Stepwise mutation of a nanobody against a rhizobial nodulation protein

The target is a nodulation protein, or possibly one domain of it, from the Rhizobium/Agrobacterium group. Its site is a helical surface that mixes acidic side chains with alanines and aromatic rings.

Target sequence: MSIVGRLISRFPHRELPIRRLLAQSAEFRAVCADYEEALAAMRHWQATNCDAKAKEYGAFASELEAEIVRMLDLSTEPKP

Starting nanobody: QVQLQESGGGLVQAGGSLRLSCAASGYTSSINIMGWYRQAPGKEREFVAAIVRAGRTRYADSVKGRFTISRDNAKNTVYLQMNSLKPEDTAVYYCAALDLGEDAFEYWGQGTQVTVSS

Here is the predicted structure of the unmutated complex.
Amino acid sequence: MSIVGRLISRFPHRELPIRRLLAQSAEFRAVCADYEEALAAMRHWQATNCDAKAKEYGAFASELEAEIVRMLDLSTEPKP
Amino acid sequence: QVQLQESGGGLVQAGGSLRLSCAASGYTSSINIMGWYRQAPGKEREFVAAIVRAGRTRYADSVKGRFTISRDNAKNTVYLQMNSLKPEDTAVYYCAALDLGEDAFEYWGQGTQVTVSS
Repeated sequence: MSIVGRLISRFPHRELPIRRLLAQSAEFRAVCADYEEALAAMRHWQATNCDAKAKEYGAFASELEAEIVRMLDLSTEPKP
Repeated sequence: QVQLQESGGGLVQAGGSLRLSCAASGYTSSINIMGWYRQAPGKEREFVAAIVRAGRTRYADSVKGRFTISRDNAKNTVYLQMNSLKPEDTAVYYCAALDLGEDAFEYWGQGTQVTVSS
């Protein structure tokens, strides 16, 4: 699944700002890449039955997801 | 294959600082997450810090505000700056690298001793 598809599945009402930020913002692409890496690490540790490590990387992914949401919210904020 | 080499351990007085390095060599192109773990005598190995390729970091609560992880992707090297060291930080520190290529694999260094005297 592509990063675009994953983000739209997670945030189905945010497709346009997701596509806009992915096209326009290197910072947004970097946060999304880090998010994908944290999810992959979490899945790796789940598959090897290391629950404590899986929980660590799950928490990391949640923090990165919150950052993604903040960036999406800022991108739709009306200018004064 | 990936080889991890830690350096920078040693003896330091409480309140002092130490900087650990871990250089990765070999087929490093799919290493995405690097980190530090530590093991004190008679205790289980515990998480210290991790950093992803683009630079986001995570720390154990016991080291937040005192330790800083960083990486140099051009050198495939991760660093741990340890400030305000306490005797409780005494342990063998291990570098780890997670390769998320075709088959996920975790690499470990041999460890470097850090001893903090009171």

All structures here are models, so every effect on binding is a prediction. Numbering runs sequentially along each chain rather than following an antibody scheme. Each step mutates the nanobody and is compared with the running best, initially the starting design.

The first step changes arginine 58 to methionine in CDR2, where the arginine lies against target Phe60 and forms a salt bridge with Glu63. The variant ranks lower. It has no reliable pose, but a likely cost is the salt bridge, which neutral methionine cannot make.

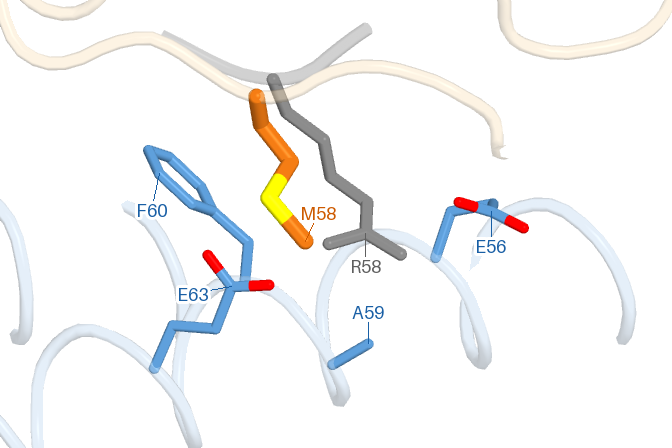
Arginine 58 to methionine near target Phe60 and Glu63, with the old side chain gray, the new one orange and target residues blue. Each close-up shows one of several predicted models, with close polar atoms joined by dashes; the text goes by what most predictions agree on, which may be fewer bonds.

The next step pairs arginine 58 to tyrosine with leucine 98 to tyrosine, replacing a CDR3 leucine that contacts target Ala41 and His44. The pair underperforms in silico, and its placement is uncertain. Lost charge at 58 or added bulk at 98 could be responsible.

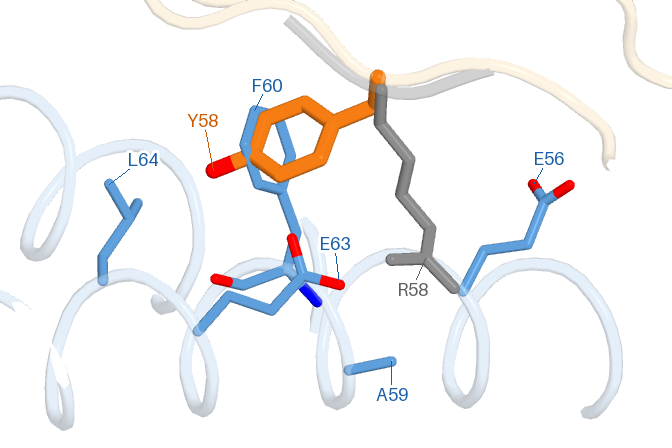
Arginine 58 to tyrosine, overlaid on the earlier pose near target Phe60 and Glu63.

Arginine 58 to asparagine is then combined with valine 52 to proline, at a CDR2 position touching target Asp34 and Phe60. This design ranks lower, with no dependable pose. Proline may distort the loop, although removal of Arg58 is common to every setback so far.

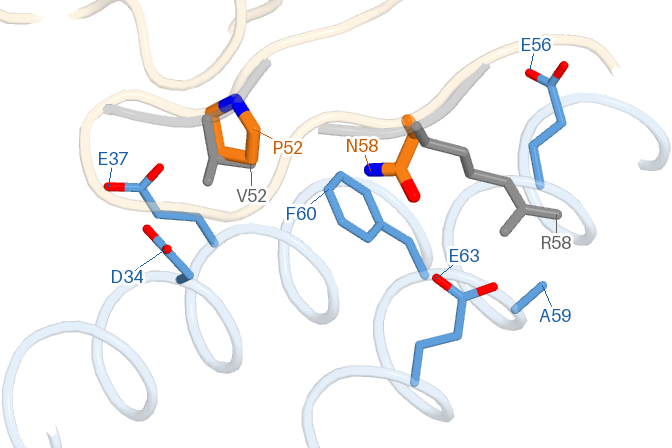
Arginine 58 to asparagine and valine 52 to proline, overlaid on the earlier pose near target Asp34, Phe60 and Glu63.

Leucine 98 to valine shortens the side chain facing target Ala41 and His44. The result ranks lower. The models do not settle on a pose, but valine may be too short to reach that surface.

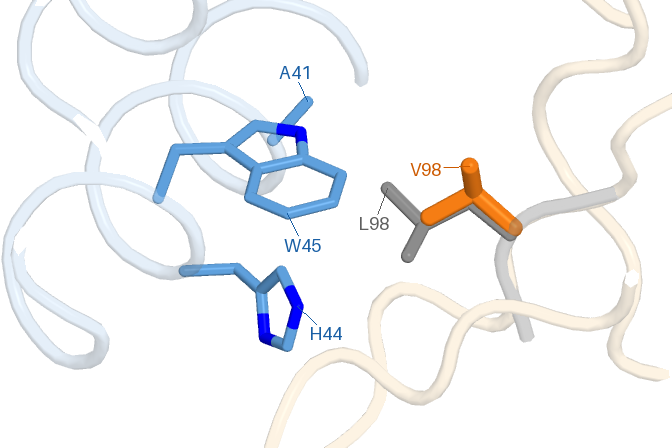
Leucine 98 to valine, overlaid on the earlier pose near target Ala41, His44 and Trp45.

Alanine 104 to proline alters a CDR3 residue resting on target His44. It outperforms the starting design in silico and becomes the running best. Proline keeps the His44 contact, while the nanobody's Arg56 gains packing against target Val31 and a backbone hydrogen bond to Asp34. The ring plausibly stiffens CDR3 in a suitable shape.

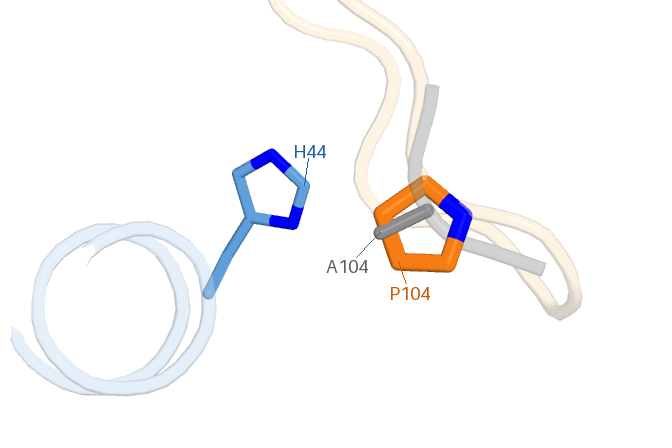
Alanine 104 to proline beside target His44.

Two CDR2 mutations follow, alanine 50 to glutamate and threonine 57 to tryptophan, at residues that only graze target Tyr57 and Phe60, respectively. The variant ranks far lower and cannot be placed with confidence. Either larger side chain might crowd the interface, and glutamate adds charge near aromatic rings, but their effects cannot be separated.

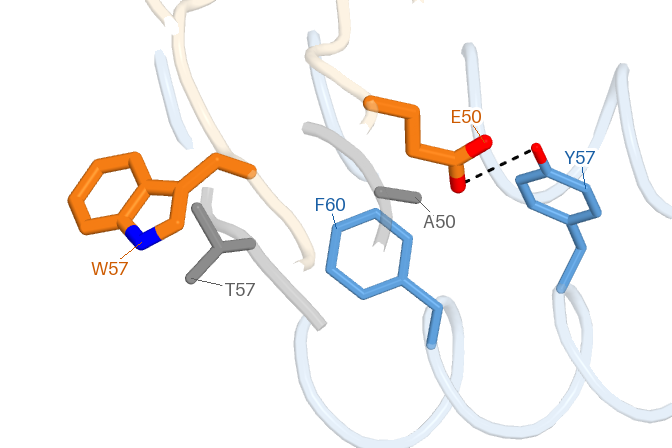
Alanine 50 to glutamate and threonine 57 to tryptophan near target Tyr57 and Phe60.

Valine 52 to alanine trims the side chain lying against target Asp34 and Phe60. The design ranks far higher and takes over as the running best. Alanine touches the same residues, so the contacts alone do not explain the gain. A smaller group may let CDR2 sit more comfortably against the helix.

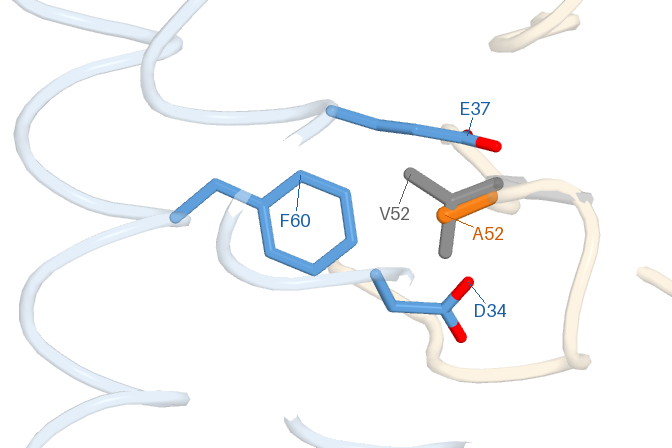
Valine 52 to alanine near target Asp34, Glu37 and Phe60.

Alanine 52 to threonine puts a hydroxyl into that same contact with target Asp34 and Phe60. It underperforms in silico by a wide margin. Threonine hydrogen-bonds to Asp34, but the nanobody loses backbone hydrogen bonds from Arg53 to target Glu37 and from Ala54 and Gly55 to Asp34. Threonine is branched like valine, which suggests that bulk here displaces the loop.

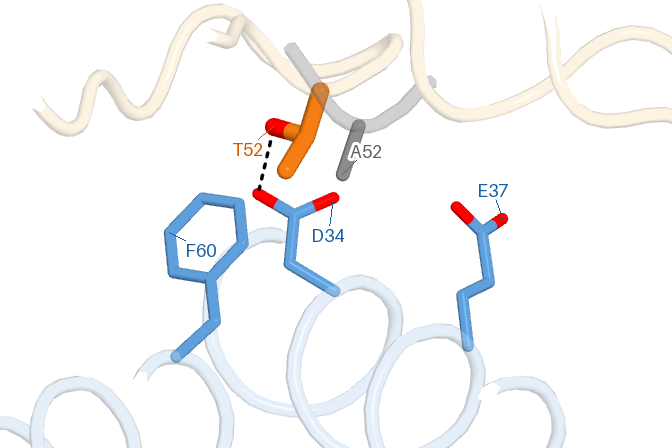
Alanine 52 to threonine near target Asp34, Glu37 and Phe60.

In CDR3, leucine 98 to proline accompanies glutamate 106 to aspartate. The leucine touches target Ala41, while the glutamate lies against Trp45 and pairs with Lys53. Together they rank far lower. Aspartate keeps both contacts, but proline leaves Ala41 and merely brushes target Tyr57. The nanobody's Ile33 and Ala50 gain packing, yet lost contact at 98 may outweigh it; neither mutation is tested alone.

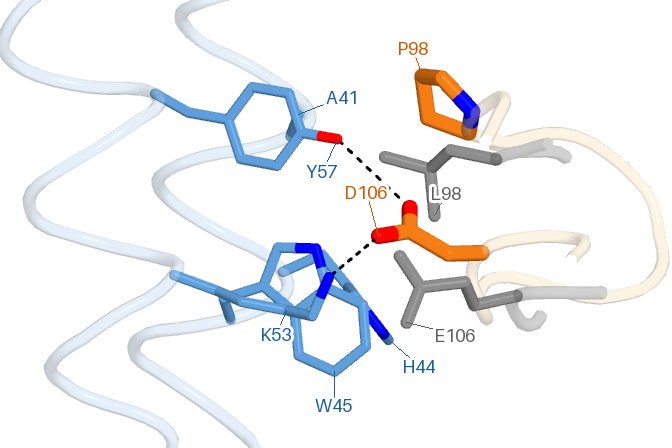
Leucine 98 to proline and glutamate 106 to aspartate near target Ala41, Trp45, Lys53 and Tyr57.

Arginine 53 to valine replaces a CDR2 residue whose backbone hydrogen-bonds to target Glu37. The variant ranks far lower. Valine keeps that bond, packs against Glu37 and adds a backbone bond to Asp34, and new hydrogen bonds appear elsewhere. These contacts do not account for the drop, which may reflect lost positive charge beside an acidic patch.

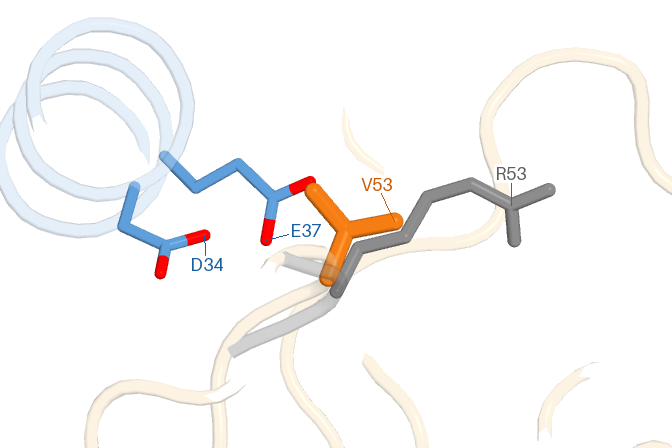
Arginine 53 to valine near target Asp34 and Glu37.

The next step combines asparagine 32 to aspartate in CDR1 with arginine 56 to serine in CDR2. The asparagine hydrogen-bonds to target Glu37. The arginine forms salt bridges with target Glu27 and Glu67, contacts Val31, Phe60 and Leu64, and bonds to Asp34 through its backbone. The pair ranks higher and is carried forward. Serine gives up the salt bridges but adds a side-chain hydrogen bond to Asp34. Aspartate sits near the like charge of Glu37, which now forms a salt bridge with the nanobody's Arg53, while framework Tyr37 gains a hydrogen bond to target Lys53. This revised polar network may explain the gain, though neither mutation can take sole credit.

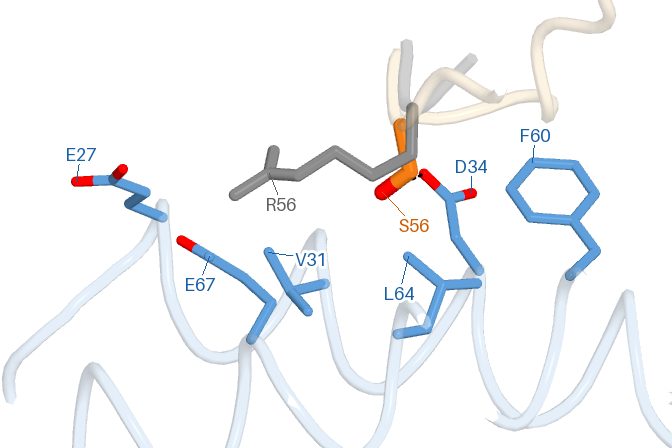
Arginine 56 to serine near target Glu27, Asp34, Leu64 and Glu67.

Serine 56 to leucine exchanges a residue that hydrogen-bonds to target Asp34 and touches Leu64. It strongly underperforms in silico, and no reliable pose emerges. Unlike serine or arginine, leucine probably offers no polar group to suit the nearby acids.

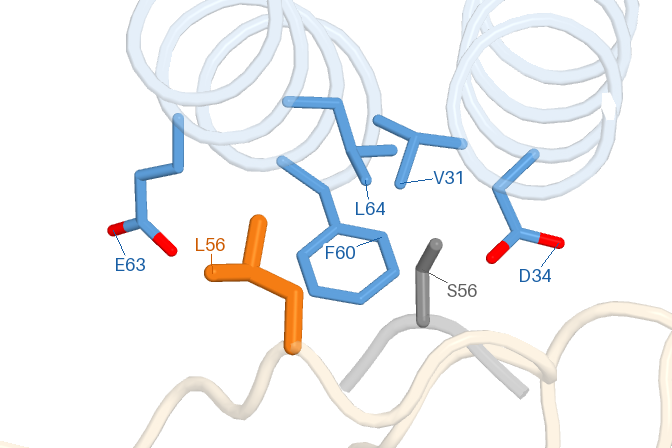
Serine 56 to leucine near target Val31, Asp34 and Leu64.

Glycine 101 to serine changes a CDR3 residue with no consistent target contact. The variant ranks about level, and the running best stands. Serine also stays clear of the target, which probably explains the tolerance, although neighboring Leu100 picks up contact with target Glu37.

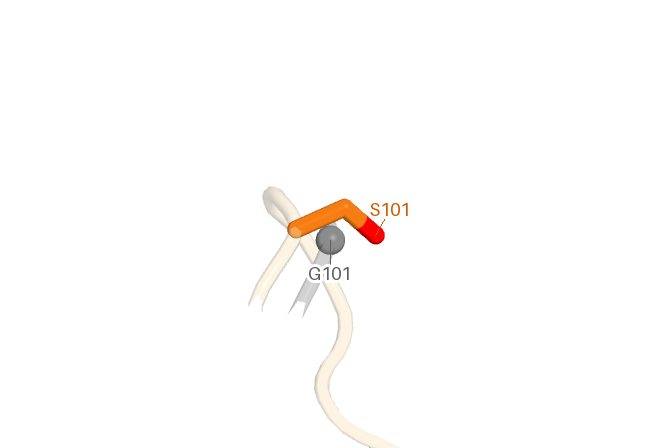
Glycine 101 to serine, with no target residue close enough to be drawn.

Leucine 98 to aspartate introduces charge where the leucine now meets target Ala41, Trp45 and Tyr57. The design ranks far lower. Aspartate forms a salt bridge with target Lys53 and a hydrogen bond to Tyr57, but leaves Ala41 and Trp45, and the nanobody's Leu100 loses target Ala40. The polar gains apparently cannot replace the hydrophobic packing.

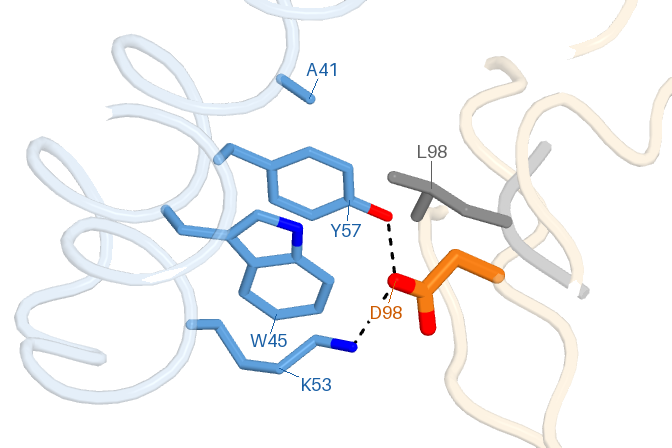
Leucine 98 to aspartate near target Ala41, Trp45, Lys53 and Tyr57.

Glycine 55 to arginine adds a side chain to a CDR2 residue whose backbone bonds to target Asp34. The ranking is essentially unchanged, and the glycine is retained. Arginine preserves the bond without adding contacts of its own, suggesting that the backbone does the work here.

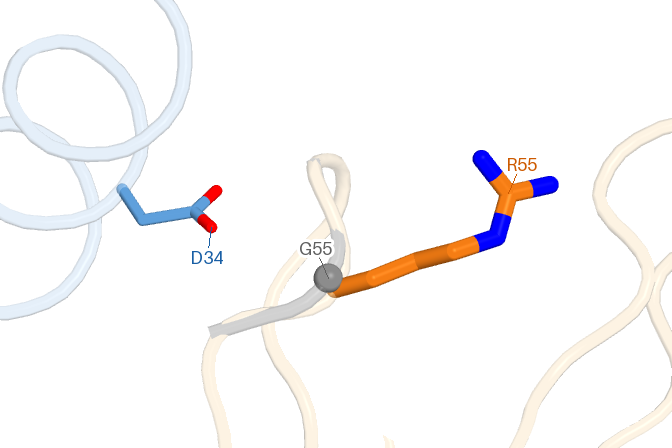
Glycine 55 to arginine beside target Asp34.

Arginine 53 to histidine is paired with glutamate 106 to aspartate. The arginine holds target Glu37 by a salt bridge and a backbone bond, and the glutamate contacts target Trp45 and Lys53. This variant ranks lower. Histidine keeps only the backbone bond, and aspartate keeps Lys53 but loses Trp45. The nanobody's Tyr37 also loses its bond to Lys53, while Arg58 gains a salt bridge with target Glu56. Either mutation could contribute to the decline.

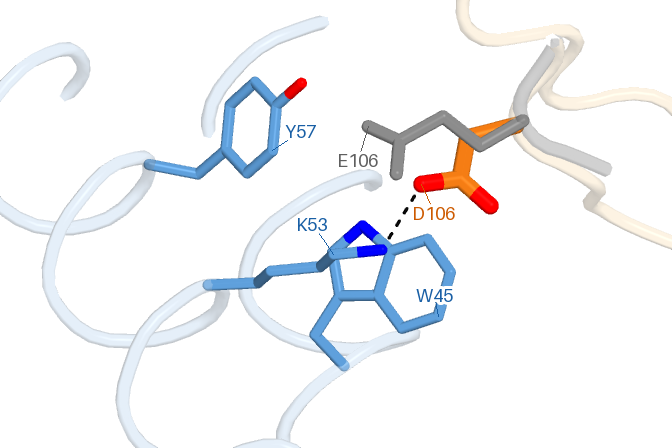
Glutamate 106 to aspartate near target Trp45, Lys53 and Tyr57.

The best design overall carries asparagine 32 to aspartate, valine 52 to alanine, arginine 56 to serine and alanine 104 to proline. It ranks far higher than the start, and its predicted interface is moderately confident.

Final nanobody: QVQLQESGGGLVQAGGSLRLSCAASGYTSSIDIMGWYRQAPGKEREFVAAIARAGSTRYADSVKGRFTISRDNAKNTVYLQMNSLKPEDTAVYYCAALDLGEDPFEYWGQGTQVTVSS

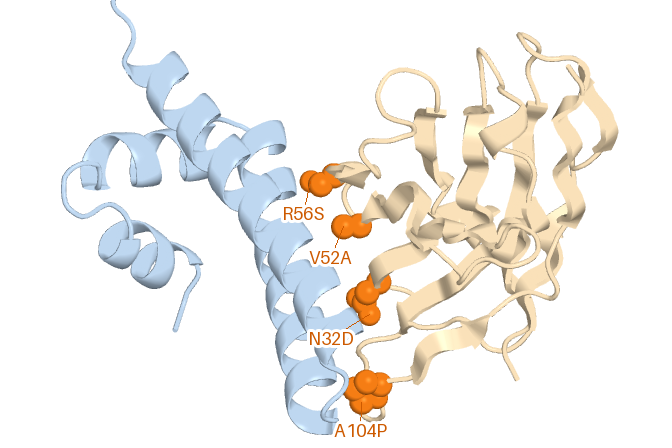
The final complex, with the target pale blue, the nanobody pale orange and side chains that differ from the start as orange spheres.

The predictions favor a CDR2 whose backbone at positions 53 to 56 hydrogen-bonds to target Asp34 and Glu37. That arrangement does best with a small alanine at 52, serine at 56 (adopted together with Asp32), and arginines at 53 and 58 facing target Glu37 and Glu63. In CDR3, they favor leucine at 98 against target Ala41, Trp45 and Tyr57, and proline at 104 on His44. Glutamate at 106 pairs with target Lys53, though its advantage over aspartate is never isolated. Positions 55 and 101 tolerate the substitutions tried. The models argue against branched residues at 52, leucine at 56, loss of positive charge at 53 or 58, a shorter or charged residue at 98, and enlarging 50 and 57 together. A new hydrogen bond or salt bridge is a poor trade here when it costs backbone bonds or hydrophobic packing.